Mutations in a minibinder against UPF0102 protein DCZ12_08750

A tryptophan on a loop, next to an arginine, marked one edge of the site on the target, UPF0102 protein DCZ12_08750 from a Gammaproteobacteria bacterium. All structures and binding effects described here were computed, and none was measured.

Target sequence: MLKAKTTTIGKQAEKVALHYLTQQGLTLESQNFHSRWGEIDLIMRDHNATLIFVEVRSRKKSRYGNAASSVNITKQQKLIKTALVYLQKFKSPPNTRFDVIAIDHHTGDDLNAHIQWIQNAFESQG

Starting binder, 68 residues in three helices: QSLSEEEQRQYRLIMKLGARLARLYKEGGSDEEIAATYKALLERLMDVGISPAEAEDFLRDVVAAIQQ

Predicted structure:
């Protein structure tokens, strides 16, 4: 009989984020890119060919309680290292940025409730 | 509180230095230019809290990826 896998909530959050970003006009370049140094949930492109490295977070179980505030330094280091590995495949490296998709779950299965798209997550304060 | 301006600047520098290193290898930059860029990238990785040993190991992977 089929045995269920353990990461169902994380997979649903990534599906929600991917759908949302595609509706916003971004194109999926790569999903779940893995390196020795870490992993990146989604790699998207805008119409200017900018590579957008996306981290997906679920607020219901967030260690920080607020996905819009400062990010975990260790997580940032892993994201940067993994992004740098990804970039080396390009003959002419494109412009890049890092975004966060924060998803709040009121009752668990709400696909589009409370999505916050934090663009340029390494840049704050306007 | 937001990320400090220094932290934001260091991350941008890391990405720019990585791109420069790739260009120098692919375009046949001088050994001096490659060494200087590698050293600067190593220093920026340590500035954001990566240990020297891990930064060296990581940069070996980066250089290997460039030369694929």

The binder's third helix met that loop, at target Arg36 and Trp37, and reached Lys81, Leu84 and Gln88 on a target helix. Its first helix ran from target Phe122 and Glu123, over a hydrophobic patch around Ile80, Leu87 and Phe98, to the loop holding Phe90 and Pro93. Each design was made from the running best, initially the starting binder, and compared with it.

I14F ranked worse and was dropped. In the first helix, Ile14 had rested against target Ile80. The mutant could not be placed reliably on the target, so crowding by the larger, rigid ring was only a possible explanation.

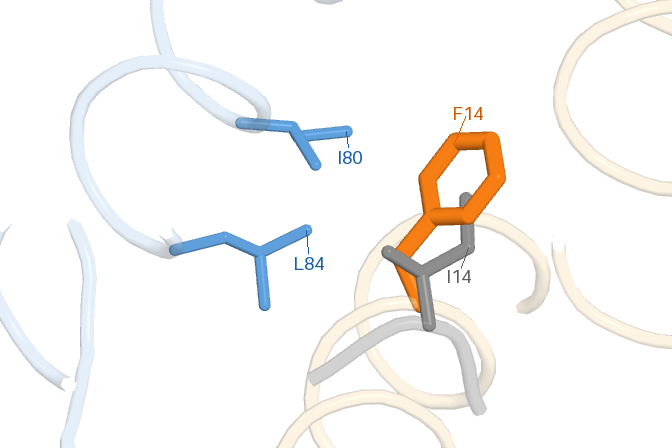
I14F near target Ile80 and Leu84, with the old side chain gray, the new one orange and target residues blue. Dashes in these pictures mark polar contacts in a single prediction; the text goes by what most predictions agree on, which may be fewer bonds.

I14K ranked far worse and was also discarded. No dependable binding geometry emerged. Lysine probably suited this position poorly because it brought a charge next to the nonpolar target Ile80.

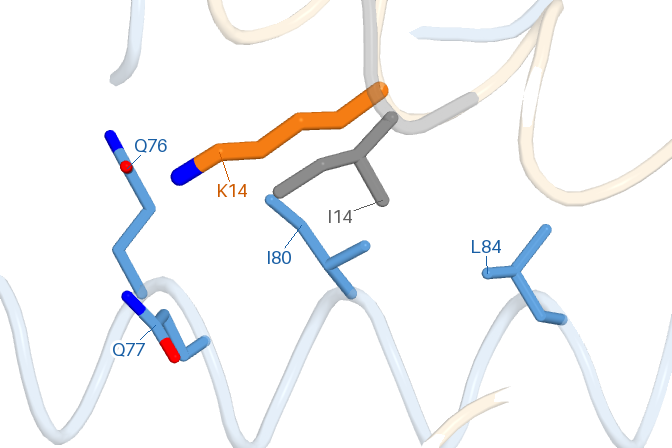
I14K with target Gln76, Gln77, Ile80 and Leu84.

L41D+D57A came out far behind in the prediction. Leu41, in the second helix, had only grazed target Leu84, while Asp57, in the third, had formed a salt bridge with target Arg36 and touched Trp37. The new complex was uncertain. Aspartate at 41 may have disturbed the binder's own hydrophobic packing, but the mutations were not separated.

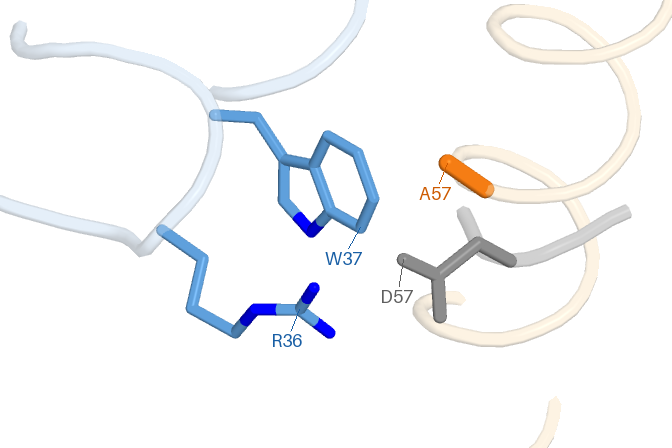
D57A overlaid on the earlier design's pose, beside target Arg36 and Trp37.

G18M+F58S was far less likely to bind, by the model. Gly18 of the first helix had lain just within reach of target Leu84 and Gln88, and Phe58 of the third had contacted Trp37, Lys81 and Leu84. With no reliable placement, either added bulk at 18 or lost hydrophobic surface at 58 was a plausible cause. The starting binder remained the running best.

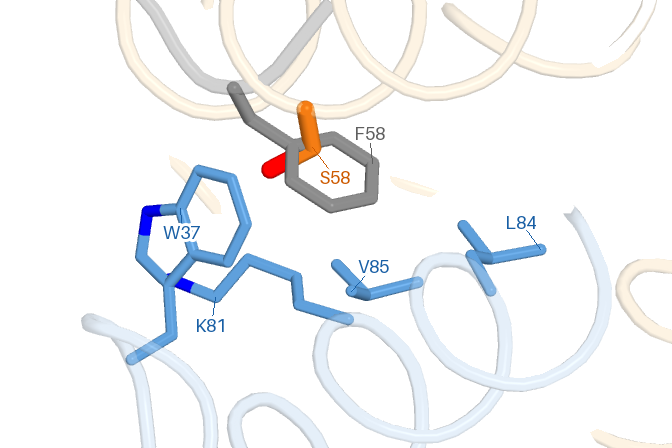
F58S with target Trp37, Lys81, Leu84 and Val85.

L3P+A22I ranked far better and became the running best. At the start of the first helix, Pro3 kept leucine's contact with target Gln76 but not with Phe122. Further along, Ala22 had scarcely reached target Gln88, whereas Ile22 lay against Leu87, Gln88 and Pro93. Binder Met15 gained target Thr96, binder Arg23 met Pro93, and binder Lys26 bonded to the Lys89 backbone, although binder Val62 and Ile66 left Gln88. Isoleucine plausibly filled a nonpolar gap, but its effect was not isolated from proline's.

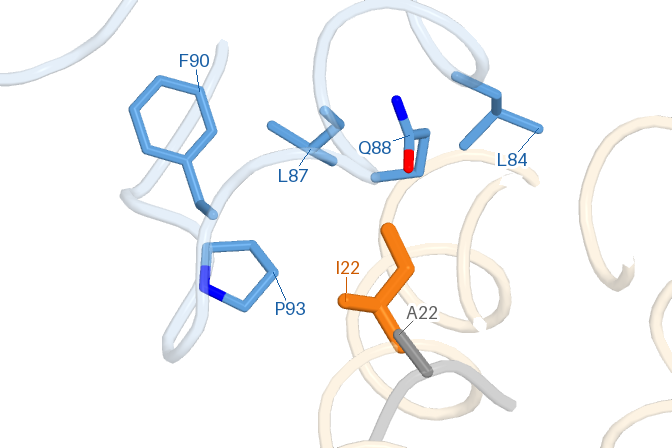
A22I among target Leu87, Gln88, Phe90 and Pro93.

M15K ranked about the same and was not kept. Midway along the first helix, lysine retained methionine's contacts with target Ile80, Thr96 and Phe98 but lost Ala83, Leu84 and Leu87. It added a hydrogen bond to the target's Thr96 backbone and a salt bridge with Glu123, which may have offset the lost hydrophobic contact.

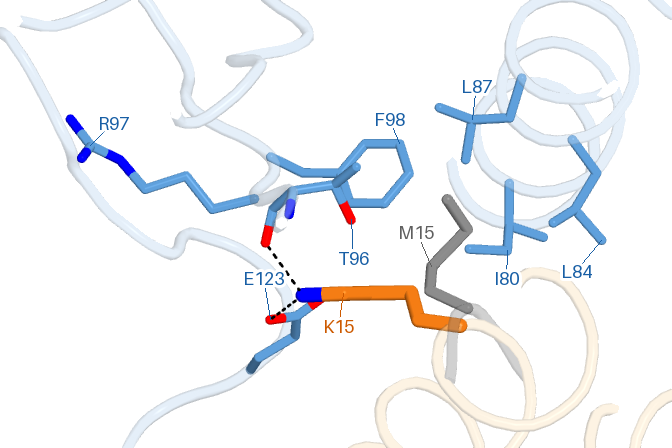
M15K with target Ile80, Thr96, Phe98 and Glu123.

E7H+E27N+D57A+F58V came out ahead in the prediction, and all four mutations were carried forward. In the first helix, His7 brushed target Phe122 where glutamate had no stable partner, and Asn27 made fuller contact with target Lys91. In the third, Ala57 gave up the salt bridge to target Arg36 but kept Trp37, and Val58 kept Trp37 and Lys81 while releasing Leu84. Binder Ile14 and Leu45 now met that leucine, and binder Met15 reached target Phe53. The helices may have settled more favorably, though no single mutation could be credited.

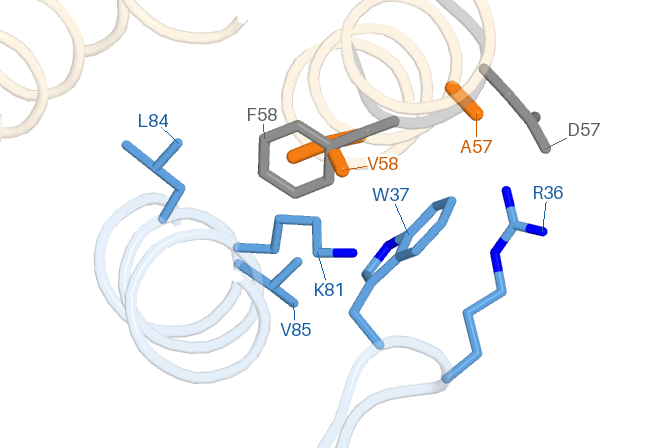
F58V+D57A with target Arg36, Trp37, Lys81 and Leu84.

Q8K left the prediction essentially unchanged and was not adopted. Near the start of the first helix, lysine kept glutamine's contact with target Glu123 and added Phe122, and binder His7 gained a hydrogen bond to target Gln76. These additions brought no evident benefit.

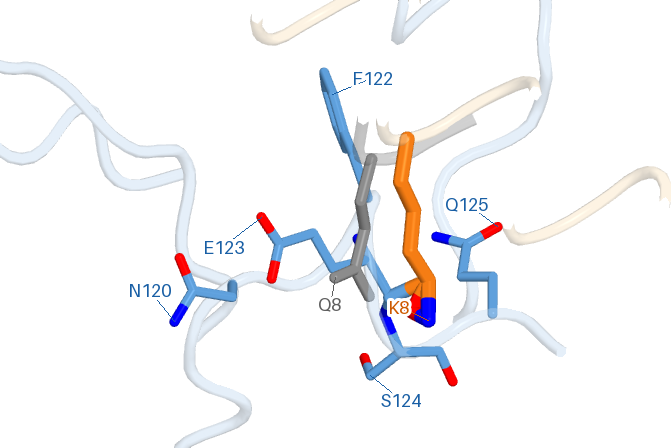
Q8K beside target Asn120, Phe122 and Glu123.

With Y11V the design was expected to be a stronger binder, and it became the running best. Tyr11, in the first helix, had hydrogen-bonded to target Gln76 and touched Ile80 and Phe122. Valine lost Gln76, kept the others and reached Phe98. Binder His7 now bonded to Gln76 and lay against Phe122, and binder Ser4 bonded to the target's Ser124 backbone, while binder Ile14 loosened from Ile80 and Leu84. The smaller side chain probably let this end of the helix sit closer.

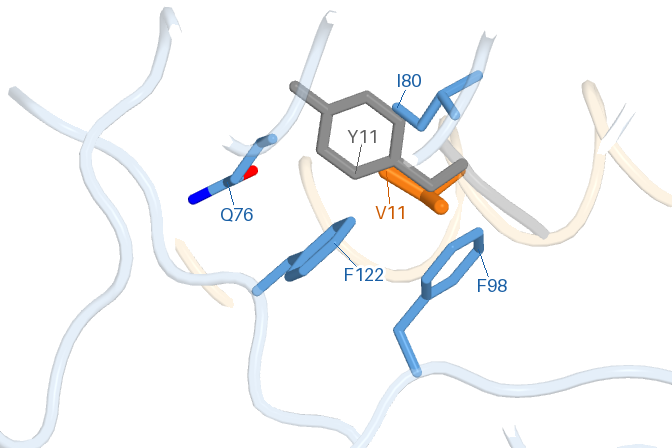
Y11V with target Gln76, Ile80, Phe98 and Phe122.

K16Q+K26T came out level in the prediction and was set aside. In the first helix, position 16 lost only a marginal contact with target Asn95. Lys26 had hydrogen-bonded to the backbone of target Gln88, Lys89 and Phe90, whereas threonine merely touched Lys91, and binder Asn27 lost its hold on that lysine. The contacts did not explain why this cost so little.

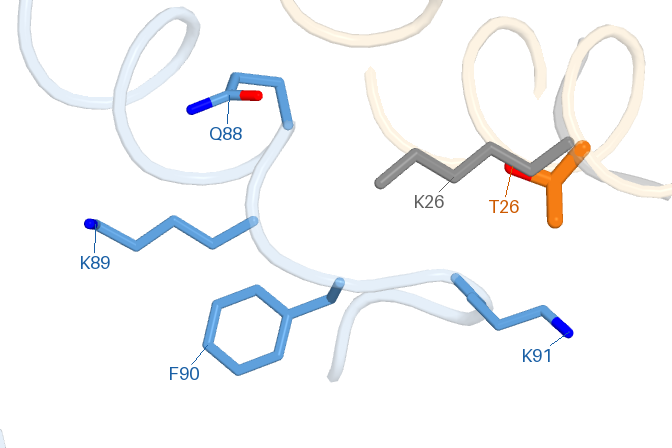
K26T beside target Gln88, Lys89, Phe90 and Lys91.

Q8K+L45M ranked alongside the running best without replacing it. Gln8 by now bonded to the backbone of target Asn120 and Phe122. Lysine kept the Asn120 bond, leaned on Phe122 and formed a salt bridge with Glu123, apparently an even exchange. In the second helix, Met45 covered target Leu84 as leucine had.

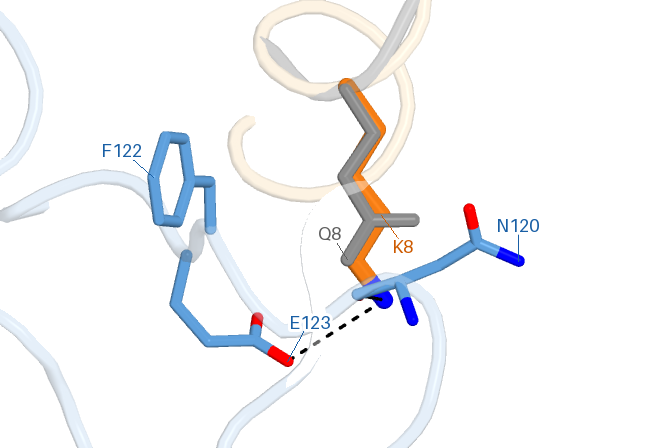
Q8K with target Asn120, Phe122 and Glu123.

G18E+N27L+L45P+E54D was expected to be a far weaker binder and was rejected. Previously, binder Gly18 and Leu45 had faced target Leu84, Asn27 had bonded to the target's Lys91 backbone, and Glu54 of the third helix had touched target Trp37 and paired with Lys81. The mutant had no trustworthy bound arrangement. Proline could have broken the second helix, glutamate could have crowded position 18, or the shorter aspartate could have missed Lys81.

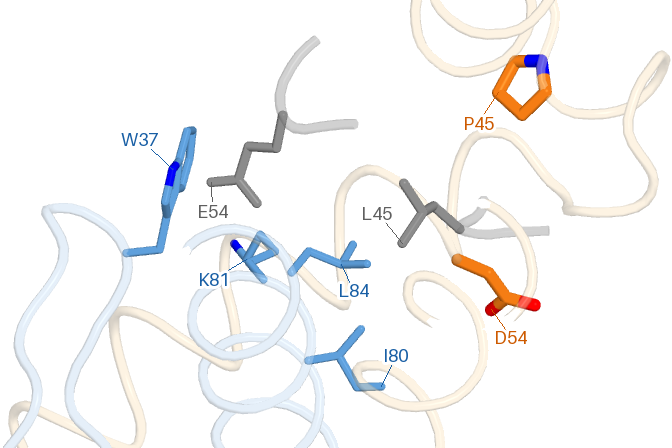
E54D+L45P overlaid on the earlier design's pose, with target Trp37, Ile80, Lys81 and Leu84.

Q8K+N27E was about as likely to bind, by the model, and was not retained. Lys8 again traded the bond to the target's Phe122 backbone for a salt bridge with Glu123. Glu27 lost asparagine's contact with target Lys91 despite their opposite charges, suggesting that this edge contributed little.

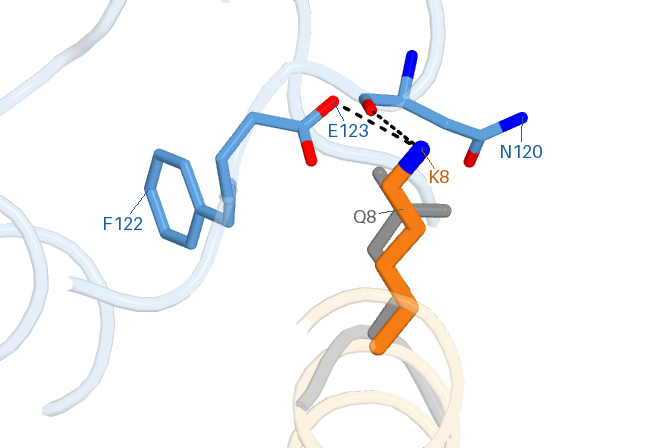
Q8K near target Asn120, Phe122 and Glu123.

R12K made no appreciable difference to the ranking, and arginine stayed. Neither side chain at this first-helix position held a lasting contact with the target, and the positive charge was conserved.

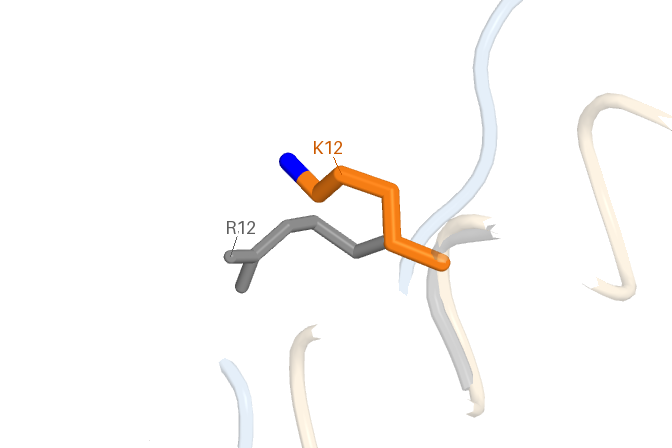
R12K, with no target residue close enough to be drawn.

A57Y+D61E also ranked about the same and was left out. In the third helix, Tyr57 kept alanine's contact with target Trp37 and added a hydrogen bond to Arg36. Glu61 preserved aspartate's hydrogen bond to Trp37 but touched Arg36 without the salt bridge. Gain and loss may have cancelled.

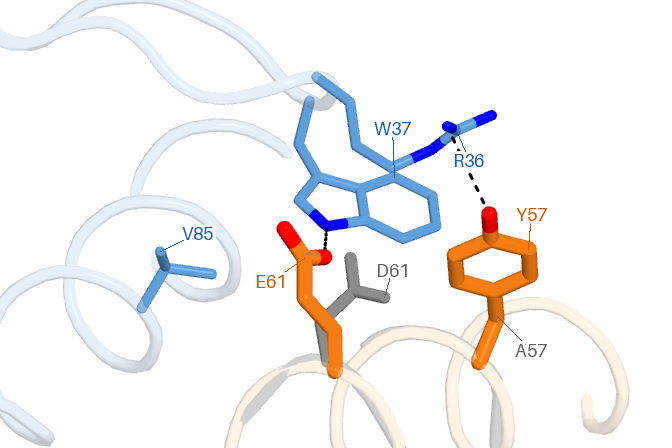
D61E+A57Y with target Arg36, Trp37 and Val85.

A57L+V62W came out neither ahead nor behind in the prediction, so the running best stood. Leu57 met target Trp37 as alanine had. Further along the third helix, Trp62 kept valine's contacts with target Leu84 and Val85 and added hydrogen bonds to the Leu84 backbone and Gln88. Binder Lys26 and Asn27 lost bonds to the target's Lys89 and Lys91 backbone, perhaps balancing the gain.

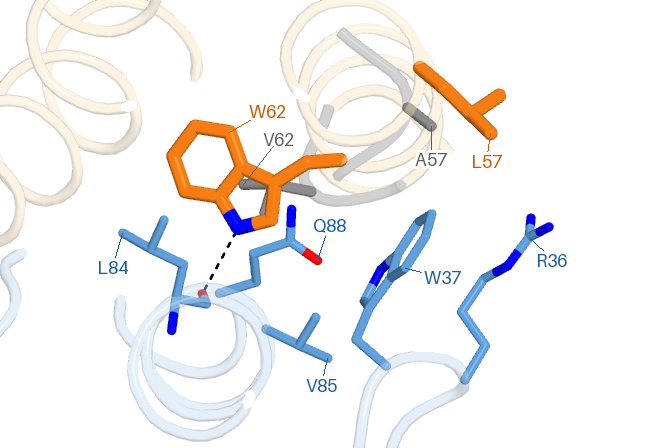
V62W+A57L with target Trp37, Leu84, Val85 and Gln88.

S4A+M15I+I22L+I66Q ranked far worse and was discarded. Ala4 lost serine's bond to the target's Ser124 backbone. Ile15 kept target Leu84 and Thr96 but lost Ala83, Leu87 and Phe98, and Leu22 no longer reached target Pro93. Position 66, near the binder's end, still only skimmed target Gln88. Thinner coverage of the hydrophobic patch was a likely cause, although no mutation was isolated.

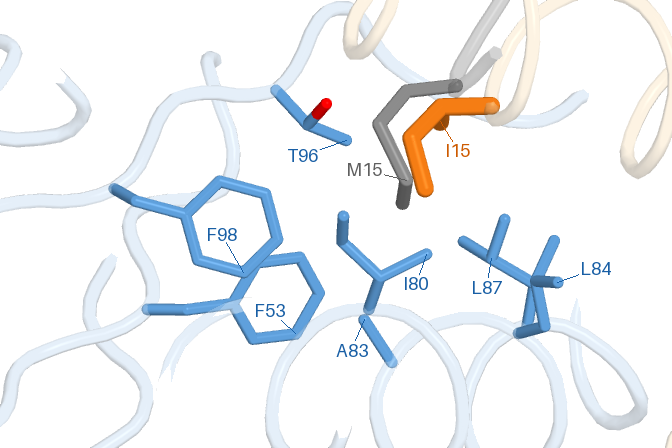
M15I among target Ala83, Leu84, Leu87, Thr96 and Phe98.

I14V ranked level with the running best and was not kept. Both side chains only grazed target Ile80 and Leu84, though binder Leu45 lost its contact with Leu84. Together with the earlier phenylalanine and lysine results, this suggested that position 14 suited a compact aliphatic residue.

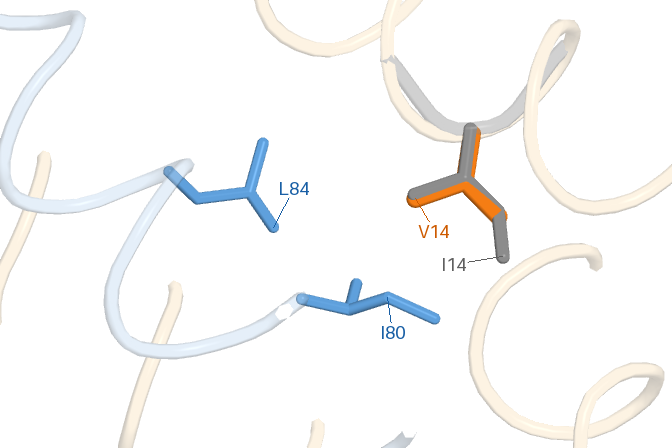
I14V beside target Ile80 and Leu84.

The best design overall carried L3P+E7H+Y11V+A22I+E27N+D57A+F58V. It ranked far better than the starting binder, and its interface was predicted with confidence.

Final sequence: QSPSEEHQRQVRLIMKLGARLIRLYKNGGSDEEIAATYKALLERLMDVGISPAEAEAVLRDVVAAIQQ

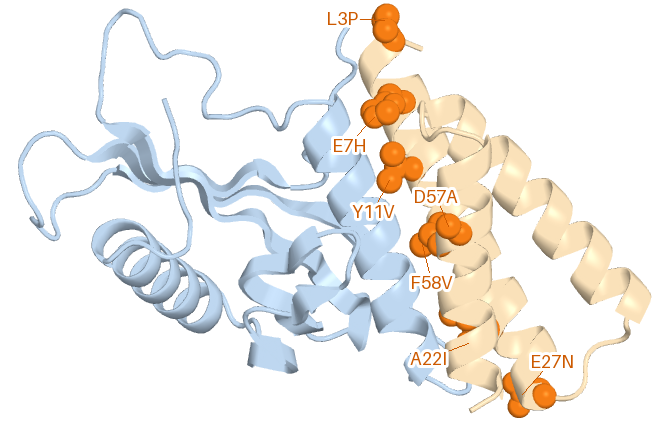
The whole final complex, with the target pale blue, the binder pale orange and side chains that differ from the start as orange spheres.

For this target, the predictions favored closely fitting nonpolar side chains along the binder's first helix. These were valine rather than tyrosine at 11, against target Ile80, Phe98 and Phe122; a long, unbranched chain at 15, reaching Thr96 and Phe98; and isoleucine at 22, against Leu87 and Pro93. Around target Trp37, the favored design had small nonpolar residues at 57 and 58, though 57 also accepted larger ones, while binder Glu54 and Asp61 paired with target Lys81 and Arg36. Polar binder residues at 4, 7, 8, 26 and 27 supplied hydrogen bonds at the edges, but new polar contacts at 8, 57 or 62 gave no predicted advantage.

The predictions disfavored phenylalanine or lysine at binder position 14. On the less certain evidence of combined mutations, they also argued against large residues at 18, aspartate at 41, proline at 45, serine at 58, and differently branched side chains at 15 and 22 that left part of the hydrophobic patch uncovered.